Mutational analysis of a nanobody designed against a Roseobacteraceae transcriptional regulator

The nanobody covered a largely helical surface, with adjoining loops, on the anaerobic benzoate catabolism transcriptional regulator from Roseobacteraceae. All structures and outcomes described here were computed, not measured.

Target sequence: MTHHADIHVGKRIRHHRWLKGVTQQQLAEAVGIKFQQIQKYETGANRVSASRLWDIAATLDIPVAHFFDGIEDGAAPRQDVDSKDEAQLVADFRRLAKHQKTALRNVQSAILEVSF

Starting nanobody: EVQLVESGGGLVQPGGSLTLSCAASGSTSSIDGMAWYRQAPGKKRELVAGIFRDGEIYYMDSVKGRFTISRDNAKNSVYLQMNSLRAEDTAVYYCAAFVPPSPDSTDFTKYWGQGTLVTVSS

Backbone model:
């Protein structure tokens, strides 16, 4: 069972890594693990030990507490799914294979062209 | 392919305010996050603030409480409101956009704007 804190921390690891311009391989090498472990941390598939999180924070040159920013708001800041149709769309998207998600993104991009 | 155009830079006195804008065009629906960076003469480019599609917002510690990042999805634009400006905020400010190769990807391509100069001087 994936704890919401593991998902939240993983997302913030990914975003801080992106903002710092660090690849998963570079982060893994700096903390002495395989990049597949970084992948699992970022998705919440593996829990990150406190000592490992400390090392990741040091590598990214941020305070470790930044990984927990916003966690007390539960699901905020996020938009709740407002309708049954929206909930079904999200559920269906999550079940798509990588190539199907990419194809859907391309179609969505062509239709929308205005959103970020 | 994403293009970014920054605007709003200029000369301002210490304690003053500026609003920077970054307008995105091209494949904008593929952008997962946008950020502001800055580079002072002779220094490395550093993160200032970032905002991601899910609403997550990030600031460097020295600008927390003084700078606010925001977005307008209808205009594909991100803004940086800079208040209580100090001489050390003088830099060229760059907008960046993060585009993953697929929605599930944990890696990304980064696109940069041309930069807009902010000078804080008496």
């Amino acid at each position: 069972m994936t704890h919401h804190a593991d998902i939240h921390v993983g997302k913030r690891i990914r975003h801080h890594r992106w903002l710092k311009g660090v690849t998963q391989q570079q982060l893994a090498e700096a903390v002495g693990i395989k990049f597949q472990q970084i992948q699992k941390y970022e998705t919440g598939a593996n829990r990150v030990s406190a000592s490992r999180l400390w090392d990741i924070a040091a590598t990214l040159d941020i305070p470790v507490a930044h990984f927990f920013d916003g966690i007390e708001d539960g699901a905020a800041p996020r938009q709740d799914v407002d309708s049954k149709d929206e909930a079904q769309l999200v559920a269906d998207f999550r079940r798509l294979a990588k190539h199907q998600k990419t194809a859907l993104r391309n179609v969505q991009s062509a239709i929308l062209e205005v959103s970020f | 392919e994403v293009q970014l155009v920054e605007s709003g830079g200029g000369l301002v006195q210490p304690g003053g305010s500026l609003t920077l804008s970054c307008a995105a065009s091209g494949s904008t629906s593929s952008i997962d996050g946008m950020a502001w960076y800055r580079q002072a003469p002779g220094k490395k480019r550093e993160l200032v603030a970032g905002i991601f599609r899910d609403g997550e917002i990030y600031y460097m510690d020295s600008v927390k409480g003084r700078f606010t990042i925001s977005r307008d999805n209808a205009k594909n634009s991100v803004y940086l409101q800079m208040n209580s400006l100090r001489a050390e905020d003088t830099a060229v400010y760059y907008c960046a956009a993060f585009v993953p190769p697929s929605p599930d990807s944990t890696d990304f391509t980064k696109y940069w704007g041309q930069g807009t100069l902010v000078t804080v001087s008496s």

Residues are numbered sequentially along each chain and belong to the binder unless marked as the target's. Initially, the second binding loop (CDR2) lay along target K11, R12 and H15, while all three CDRs met target W18. Each mutant was made from the best design so far and compared with it.

Predicted affinity improved after D32→E in CDR1 and T106→A in CDR3. The longer E32 still lay against target W18. A106 kept the backbone hydrogen bonds to target R17 and W18, but lost contact with target R14 and traded a hydrogen bond to target Q24 for packing. These contacts did not explain the gain. Both mutations were carried forward.

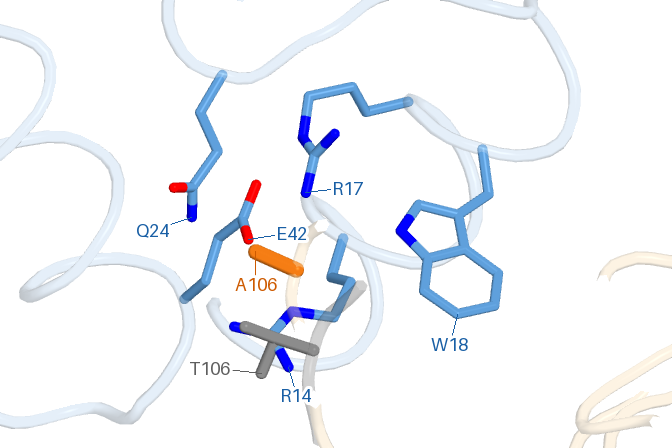
T106→A near target R14, R17, W18 and Q24, with the old side chain gray, the new one orange and target residues blue. Only one of the repeated predictions is pictured each time, with dashes for its possible hydrogen bonds; a bond that most other predictions lack is treated as absent in the text.

When I31→V in CDR1 and I51→L in CDR2 were introduced, modelled binding held about steady. Both swaps preserved aliphatic character. As before, position 31 rested against target F116 and position 51 only grazed it. Neither mutation was kept.

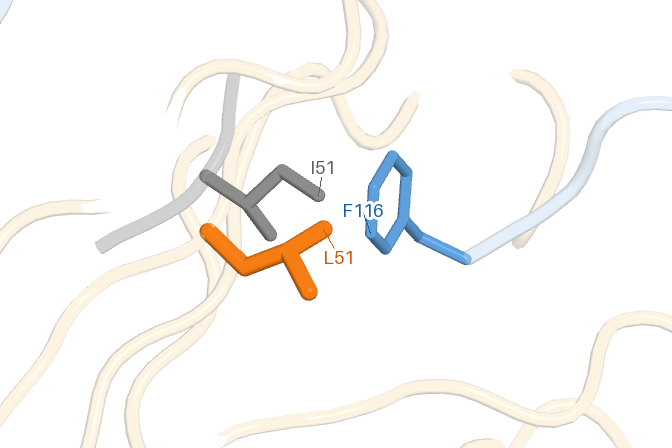
I51→L near target F116.

Combining E56→D and Y58→A in CDR2 with F98→L in CDR3 was a predicted gain for binding. All three side chains shrank, and the nanobody repositioned. A58 gave up the tyrosine's broad packing and its hydrogen bond to target H15, while L98 retained target W18 but left target L19. D56 lost the salt bridge to target K11, kept that to target R12 and hydrogen-bonded to target H15. The I57 backbone also bonded to target R12, and D107 engaged target R17 and T23. Less bulk may have let CDR2 settle better against the helix. All three mutations were retained.

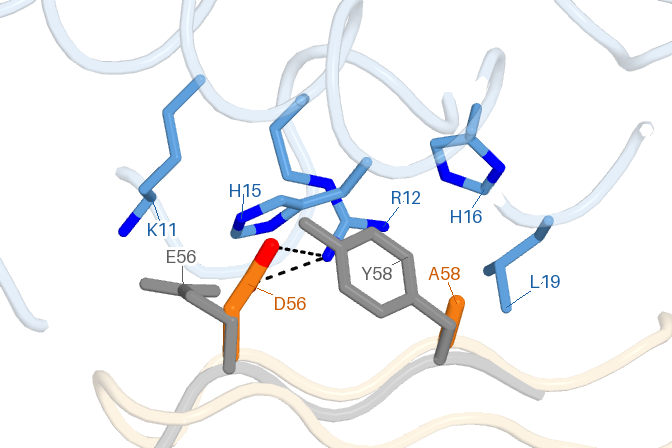
E56→D and Y58→A with target K11, R12, H15, H16 and L19.

Computed affinity improved after G33→A in CDR1 and F108→P in CDR3. Position 33 had no stable target contact in either form. P108 kept the phenylalanine's contact with target W18 but not target G21, while L98 reached target L19 and P100 returned to target W18. Both mutations restrict backbone freedom and may have steadied the loops. This mutant became the best design so far.

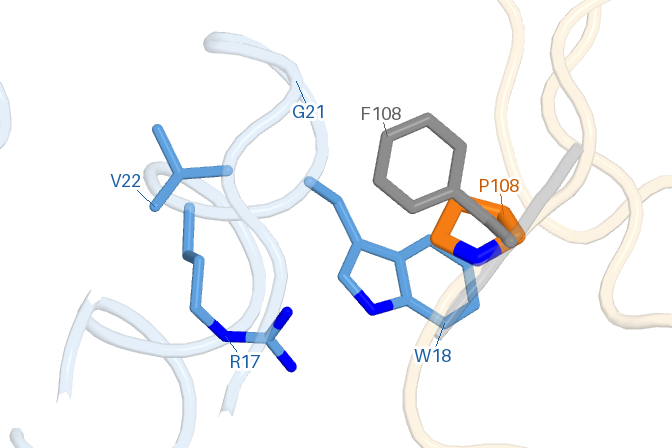
F108→P with target R17, W18, G21 and V22.

With F52→L and Y59→H introduced in CDR2, predicted binding was much looser. F52 had spanned target H15, W18 and L19, whereas leucine reached only the histidine. H59 lost a marginal contact with target H66, and the binder moved, drawing D56 away from target K11 and H15. Losing the broad aromatic face at 52 seemed the likelier cause, and the mutant was discarded.

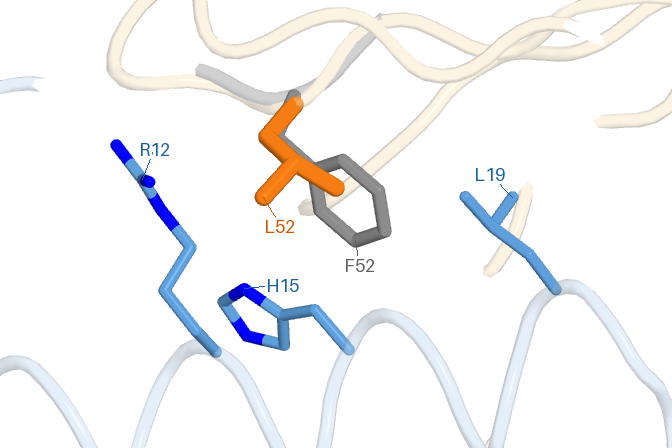
F52→L with target R12, H15 and L19, the old binder overlaid on the new pose.

Together, A58→Y in CDR2 and D104→G and P108→F in CDR3 were a large loss for modelled binding. Y58 packed against target H16 and L19, F108 stayed on target W18, and position 104 remained outside the interface. However, the binder shifted and D54 lost its salt bridge to target K11. The restored rings may have disturbed the fit.

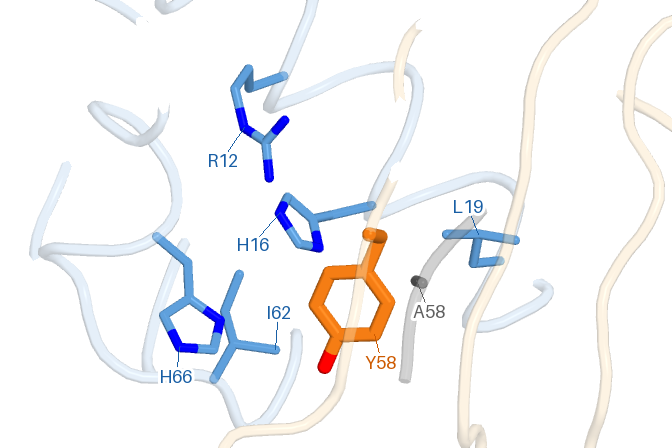
A58→Y with target R12, H16, L19 and H66.

After F52→L and A58→Y in CDR2, expected affinity fell sharply. Y58 recovered its original packing and its hydrogen bond to target H15, but L52 lost target W18 and L19. In the altered pose, D56 left target H15 and exchanged packing against target K11 for a salt bridge. A ring at 58 apparently could not replace the one at 52.

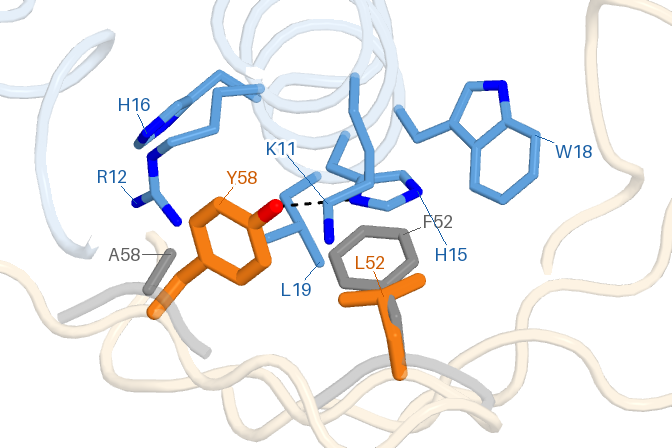
A58→Y and F52→L with target R12, H15, H16, W18 and L19.

When A58→Y in CDR2 was introduced with L98→F and A106→T in CDR3, computed binding loosened. The two CDR3 reversions kept the same partners. Y58 hydrogen-bonded to target R12 and H15, but the binder moved, and I57 and D56 lost their own hydrogen bonds to those residues. Here the tyrosine may have competed with its neighbors.

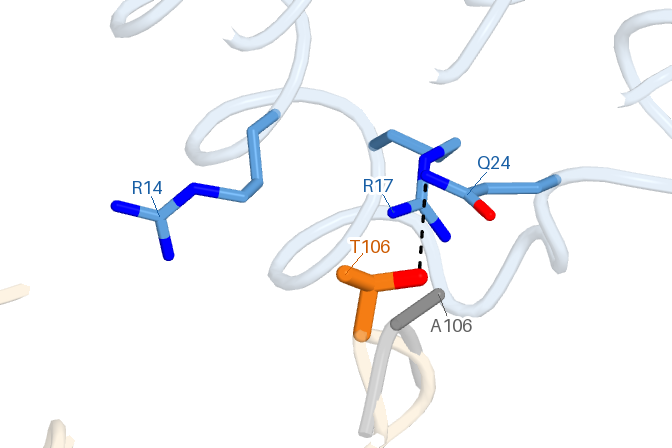
A106→T with target R14, R17 and Q24.

Pairing A106→T with P108→F in CDR3 was a large predicted loss for binding. Both positions kept their contacts, and only the hydrogen bond from D107 to the backbone of target Q24 disappeared. So small a change did not readily explain the size of the loss, although removing proline may have relaxed the loop.

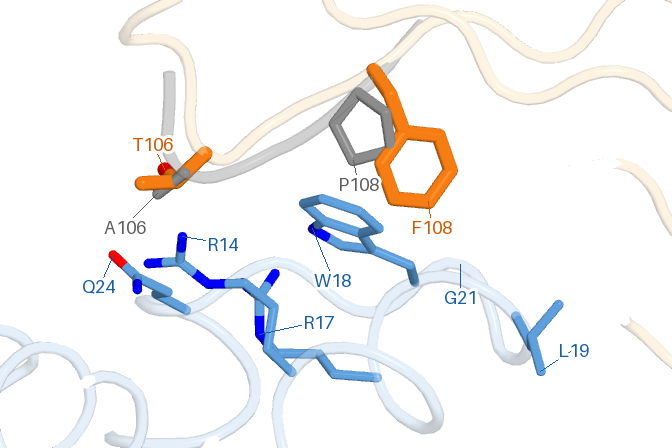
A106→T and P108→F with target R17, W18, G21 and Q24.

Following E32→L in CDR1 and D54→E in CDR2, modelled affinity was reduced. L32 still met target W18, but P100 lost that contact as the binder moved. E54 only brushed target H15 and lacked the aspartate's salt bridge to target K11, suggesting that this pairing depended on side-chain length as well as charge.

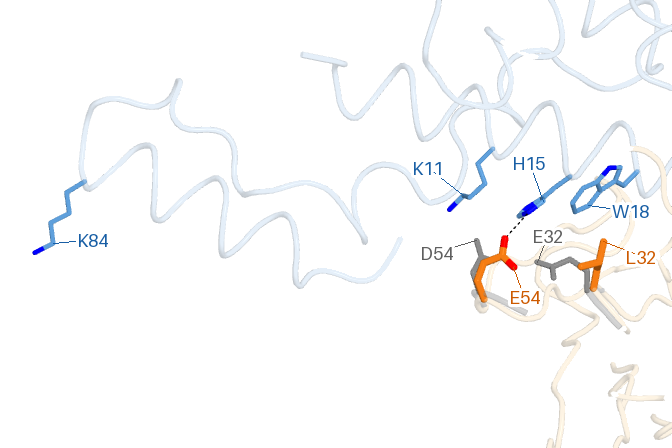
D54→E and E32→L with target K11, H15 and W18.

Introducing D56→T in CDR2 and P100→N in CDR3 gave much looser predicted binding. Uncharged T56 could not form the salt bridge to target R12 and kept only packing against target H15. The binder shifted, and the I57 backbone also released target R12. Polar N100 scarcely reached target W18, where the proline ring had rested, so two parts of the interface lost contacts together.

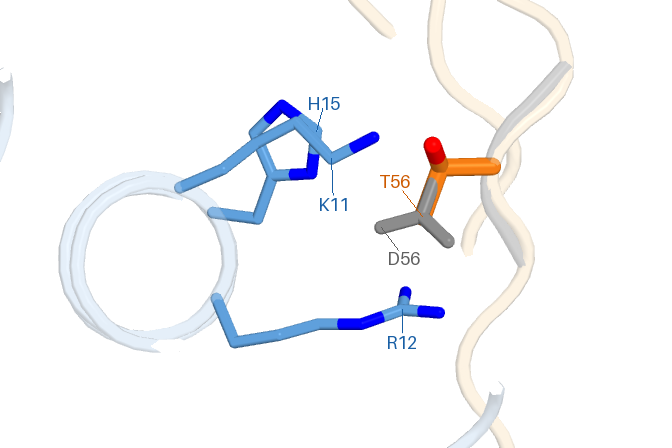
D56→T with target K11, R12 and H15, the old binder overlaid on the new pose.

The CDR3 combination S105→D, A106→V and D107→S was a loss for computed binding. D105 lost the serine's faint contacts. V106 lay against target T23, without the backbone hydrogen bonds to target R17 and W18. Neutral S107 lacked both the salt bridge to target R17 and the bond to the backbone of target Q24. Removing these polar anchors probably accounted for the decline.

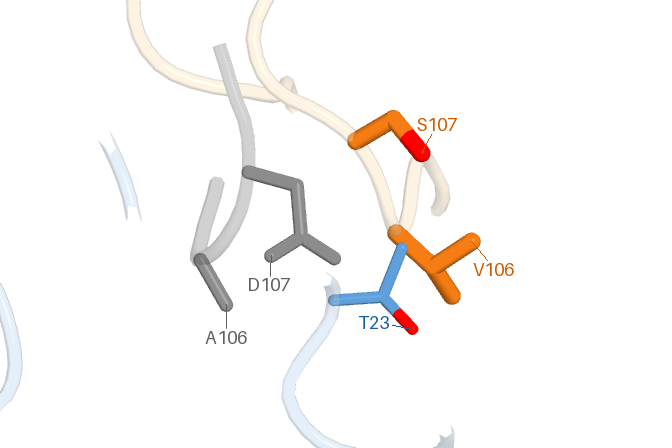
A106→V and D107→S with target T23, the old binder overlaid on the new pose.

After S105→E, A106→W and P108→W in CDR3, predicted affinity dropped steeply. E105 remained peripheral. W106 reached target F35 but lost the backbone bonds to target R17 and W18, while W108 spread from target W18 onto target G21, V22 and T23. The binder moved, and D107 lost both polar links. Accommodating two indole rings may have pushed the loop off its anchors.

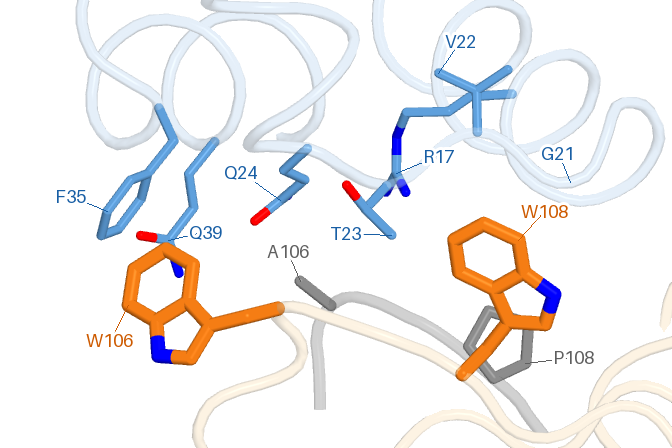
A106→W and P108→W with target R17, G21, V22, T23 and F35.

With A106→S and K110→A introduced in CDR3, expected binding stayed about the same. The small serine preserved the backbone bonds and added a hydrogen bond to target Q24. K110 had only skimmed target W18, L19 and G21, so alanine removed little. The best design so far was unchanged.

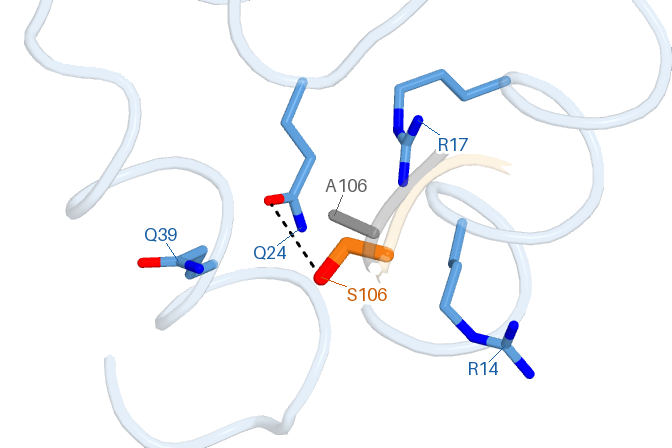
A106→S with target R14, R17, Q24 and Q39.

E32→L in CDR1, with D56→N and I57→D in CDR2, was a large loss for modelled binding. L32 stayed on target W18, although P100 left it as the binder shifted. D57 preserved the backbone bond to target R12. N56, similar in size to aspartate but neutral, retained only packing against target H15, which suggested a need for negative charge at 56.

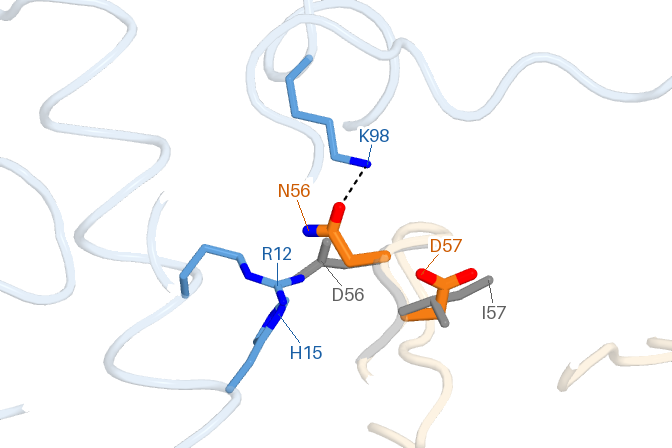
D56→N and I57→D with target R12 and H15, the old binder overlaid on the new pose.

After E32→M in CDR1 and A106→W in CDR3, computed affinity was reduced. M32 remained against target W18, but P100 lost contact with that residue. W106 kept the backbone bonds and the packing against target Q24, and extended to target R14, Q39 and T43. The added surface apparently did not offset the cost of the two mutations. P100 had also left target W18 in both L32 mutants, hinting that glutamate at 32 helped position the loops.

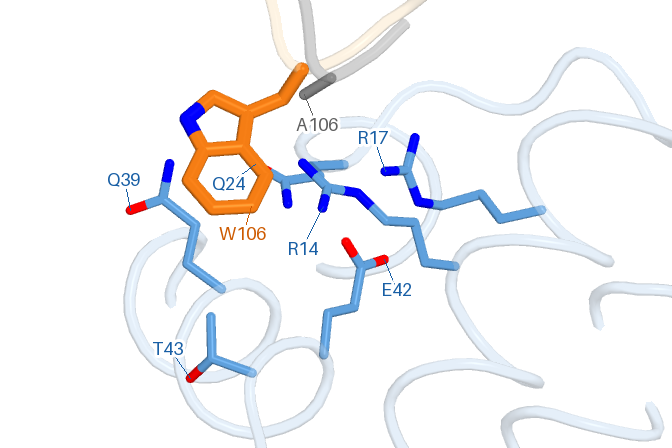
A106→W with target R14, R17, Q24, Q39 and T43.

Introducing D56→E in CDR2 and S105→Y in CDR3 greatly loosened predicted binding. In a shifted pose, E56 formed salt bridges to target K11 and R12, but lost the aspartate's packing against that arginine and its hydrogen bond to target H15. Y105 made only a glancing contact with target R14. The shorter acid may have fitted better, although a cost from the tyrosine could not be excluded.

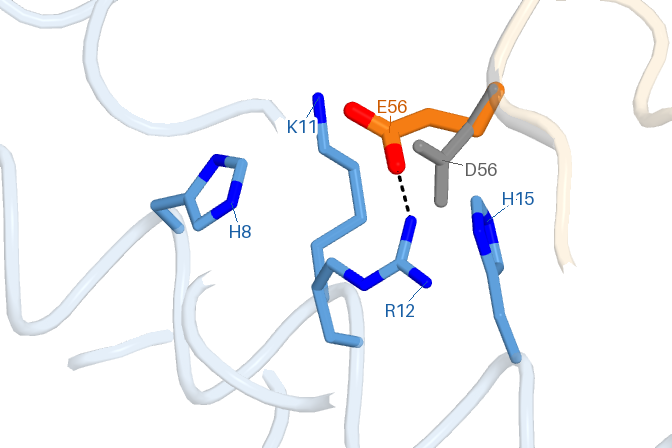
D56→E with target H8, K11, R12 and H15, the old binder overlaid on the new pose.

Combining F52→L in CDR2 with P108→F in CDR3 was a large loss for modelled binding. L52 held target H15 and W18 but lost target L19, while F108 added a contact with target G21. As the binder moved, D56 stopped packing against target K11, and the hydrogen bonds from I57 to target R12 and from framework D61 to target H66 broke. Either mutation may have unseated the nanobody.

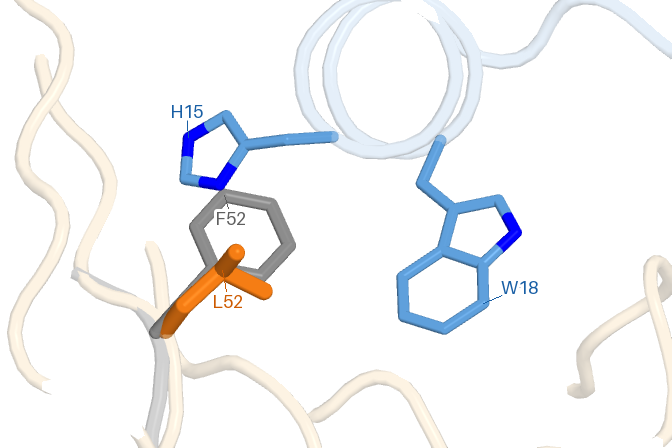
F52→L with target H15 and W18, the old binder overlaid on the new pose.

Following A35→M in CDR1 and F52→Y in CDR2, expected affinity was greatly reduced. The mutant could not be placed reliably on the target, so its contacts offered no explanation. A35 had been at the edge of target L19, which F52 also contacted. A longer side chain at 35 or an added hydroxyl at 52 may have crowded this hydrophobic patch.

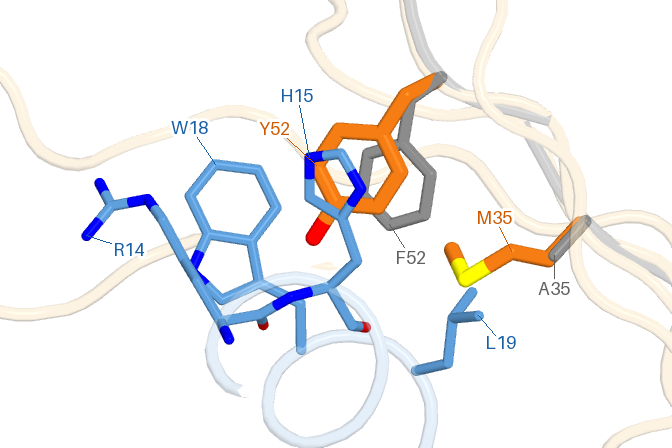
F52→Y and A35→M with target R14, H15, W18 and L19, the mutant overlaid on the earlier design's pose.

The best design overall was the fourth mutant, which carried D32→E, G33→A, E56→D, Y58→A, F98→L, T106→A and F108→P. Its predicted binding was far better than that of the starting nanobody, and its interface was modelled with confidence.

Final nanobody: EVQLVESGGGLVQPGGSLTLSCAASGSTSSIEAMAWYRQAPGKKRELVAGIFRDGDIAYMDSVKGRFTISRDNAKNSVYLQMNSLRAEDTAVYYCAALVPPSPDSADPTKYWGQGTLVTVSS

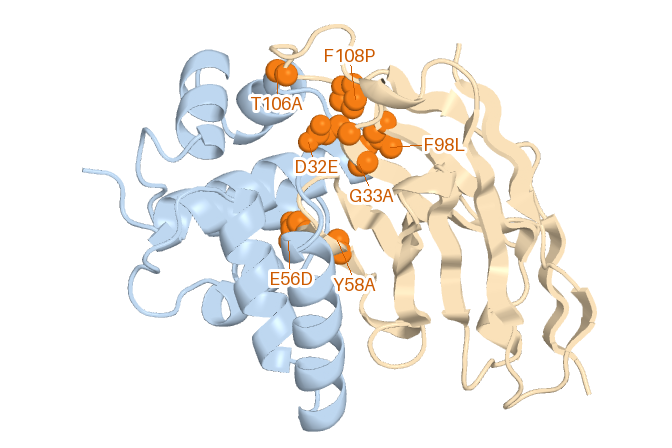
The final complex, with the target pale blue, the binder pale orange and the side chains that differ from the start as orange spheres.

Because no mutation was tested alone, preferences at single positions remained inferences. The predictions favored a hydrophobic cluster around target W18 and L19, built from phenylalanine at 52, leucine at 98 and prolines at 100 and 108, with E32 alongside. Around it they favored short acids facing the target's basic residues: D54 for target K11, D56 for target R12 and D107 for target R17. Backbone hydrogen bonds from positions 57 and 106 tied the loops to the helix, and small side chains fared best at 58 (alanine) and 106 (alanine or serine). The framework completed the interface, with Y37 and L47 at target L19, D61 at target H66 and K64 at target D69.

The predictions disfavored mutants that replaced F52, lengthened D54 or D56, neutralized D56 or D107, removed either proline, or put aromatic bulk at 58, 106 or 108. Larger side chains often gained contacts of their own while others were lost, so this surface appeared to reward a close fit that preserved the existing anchors.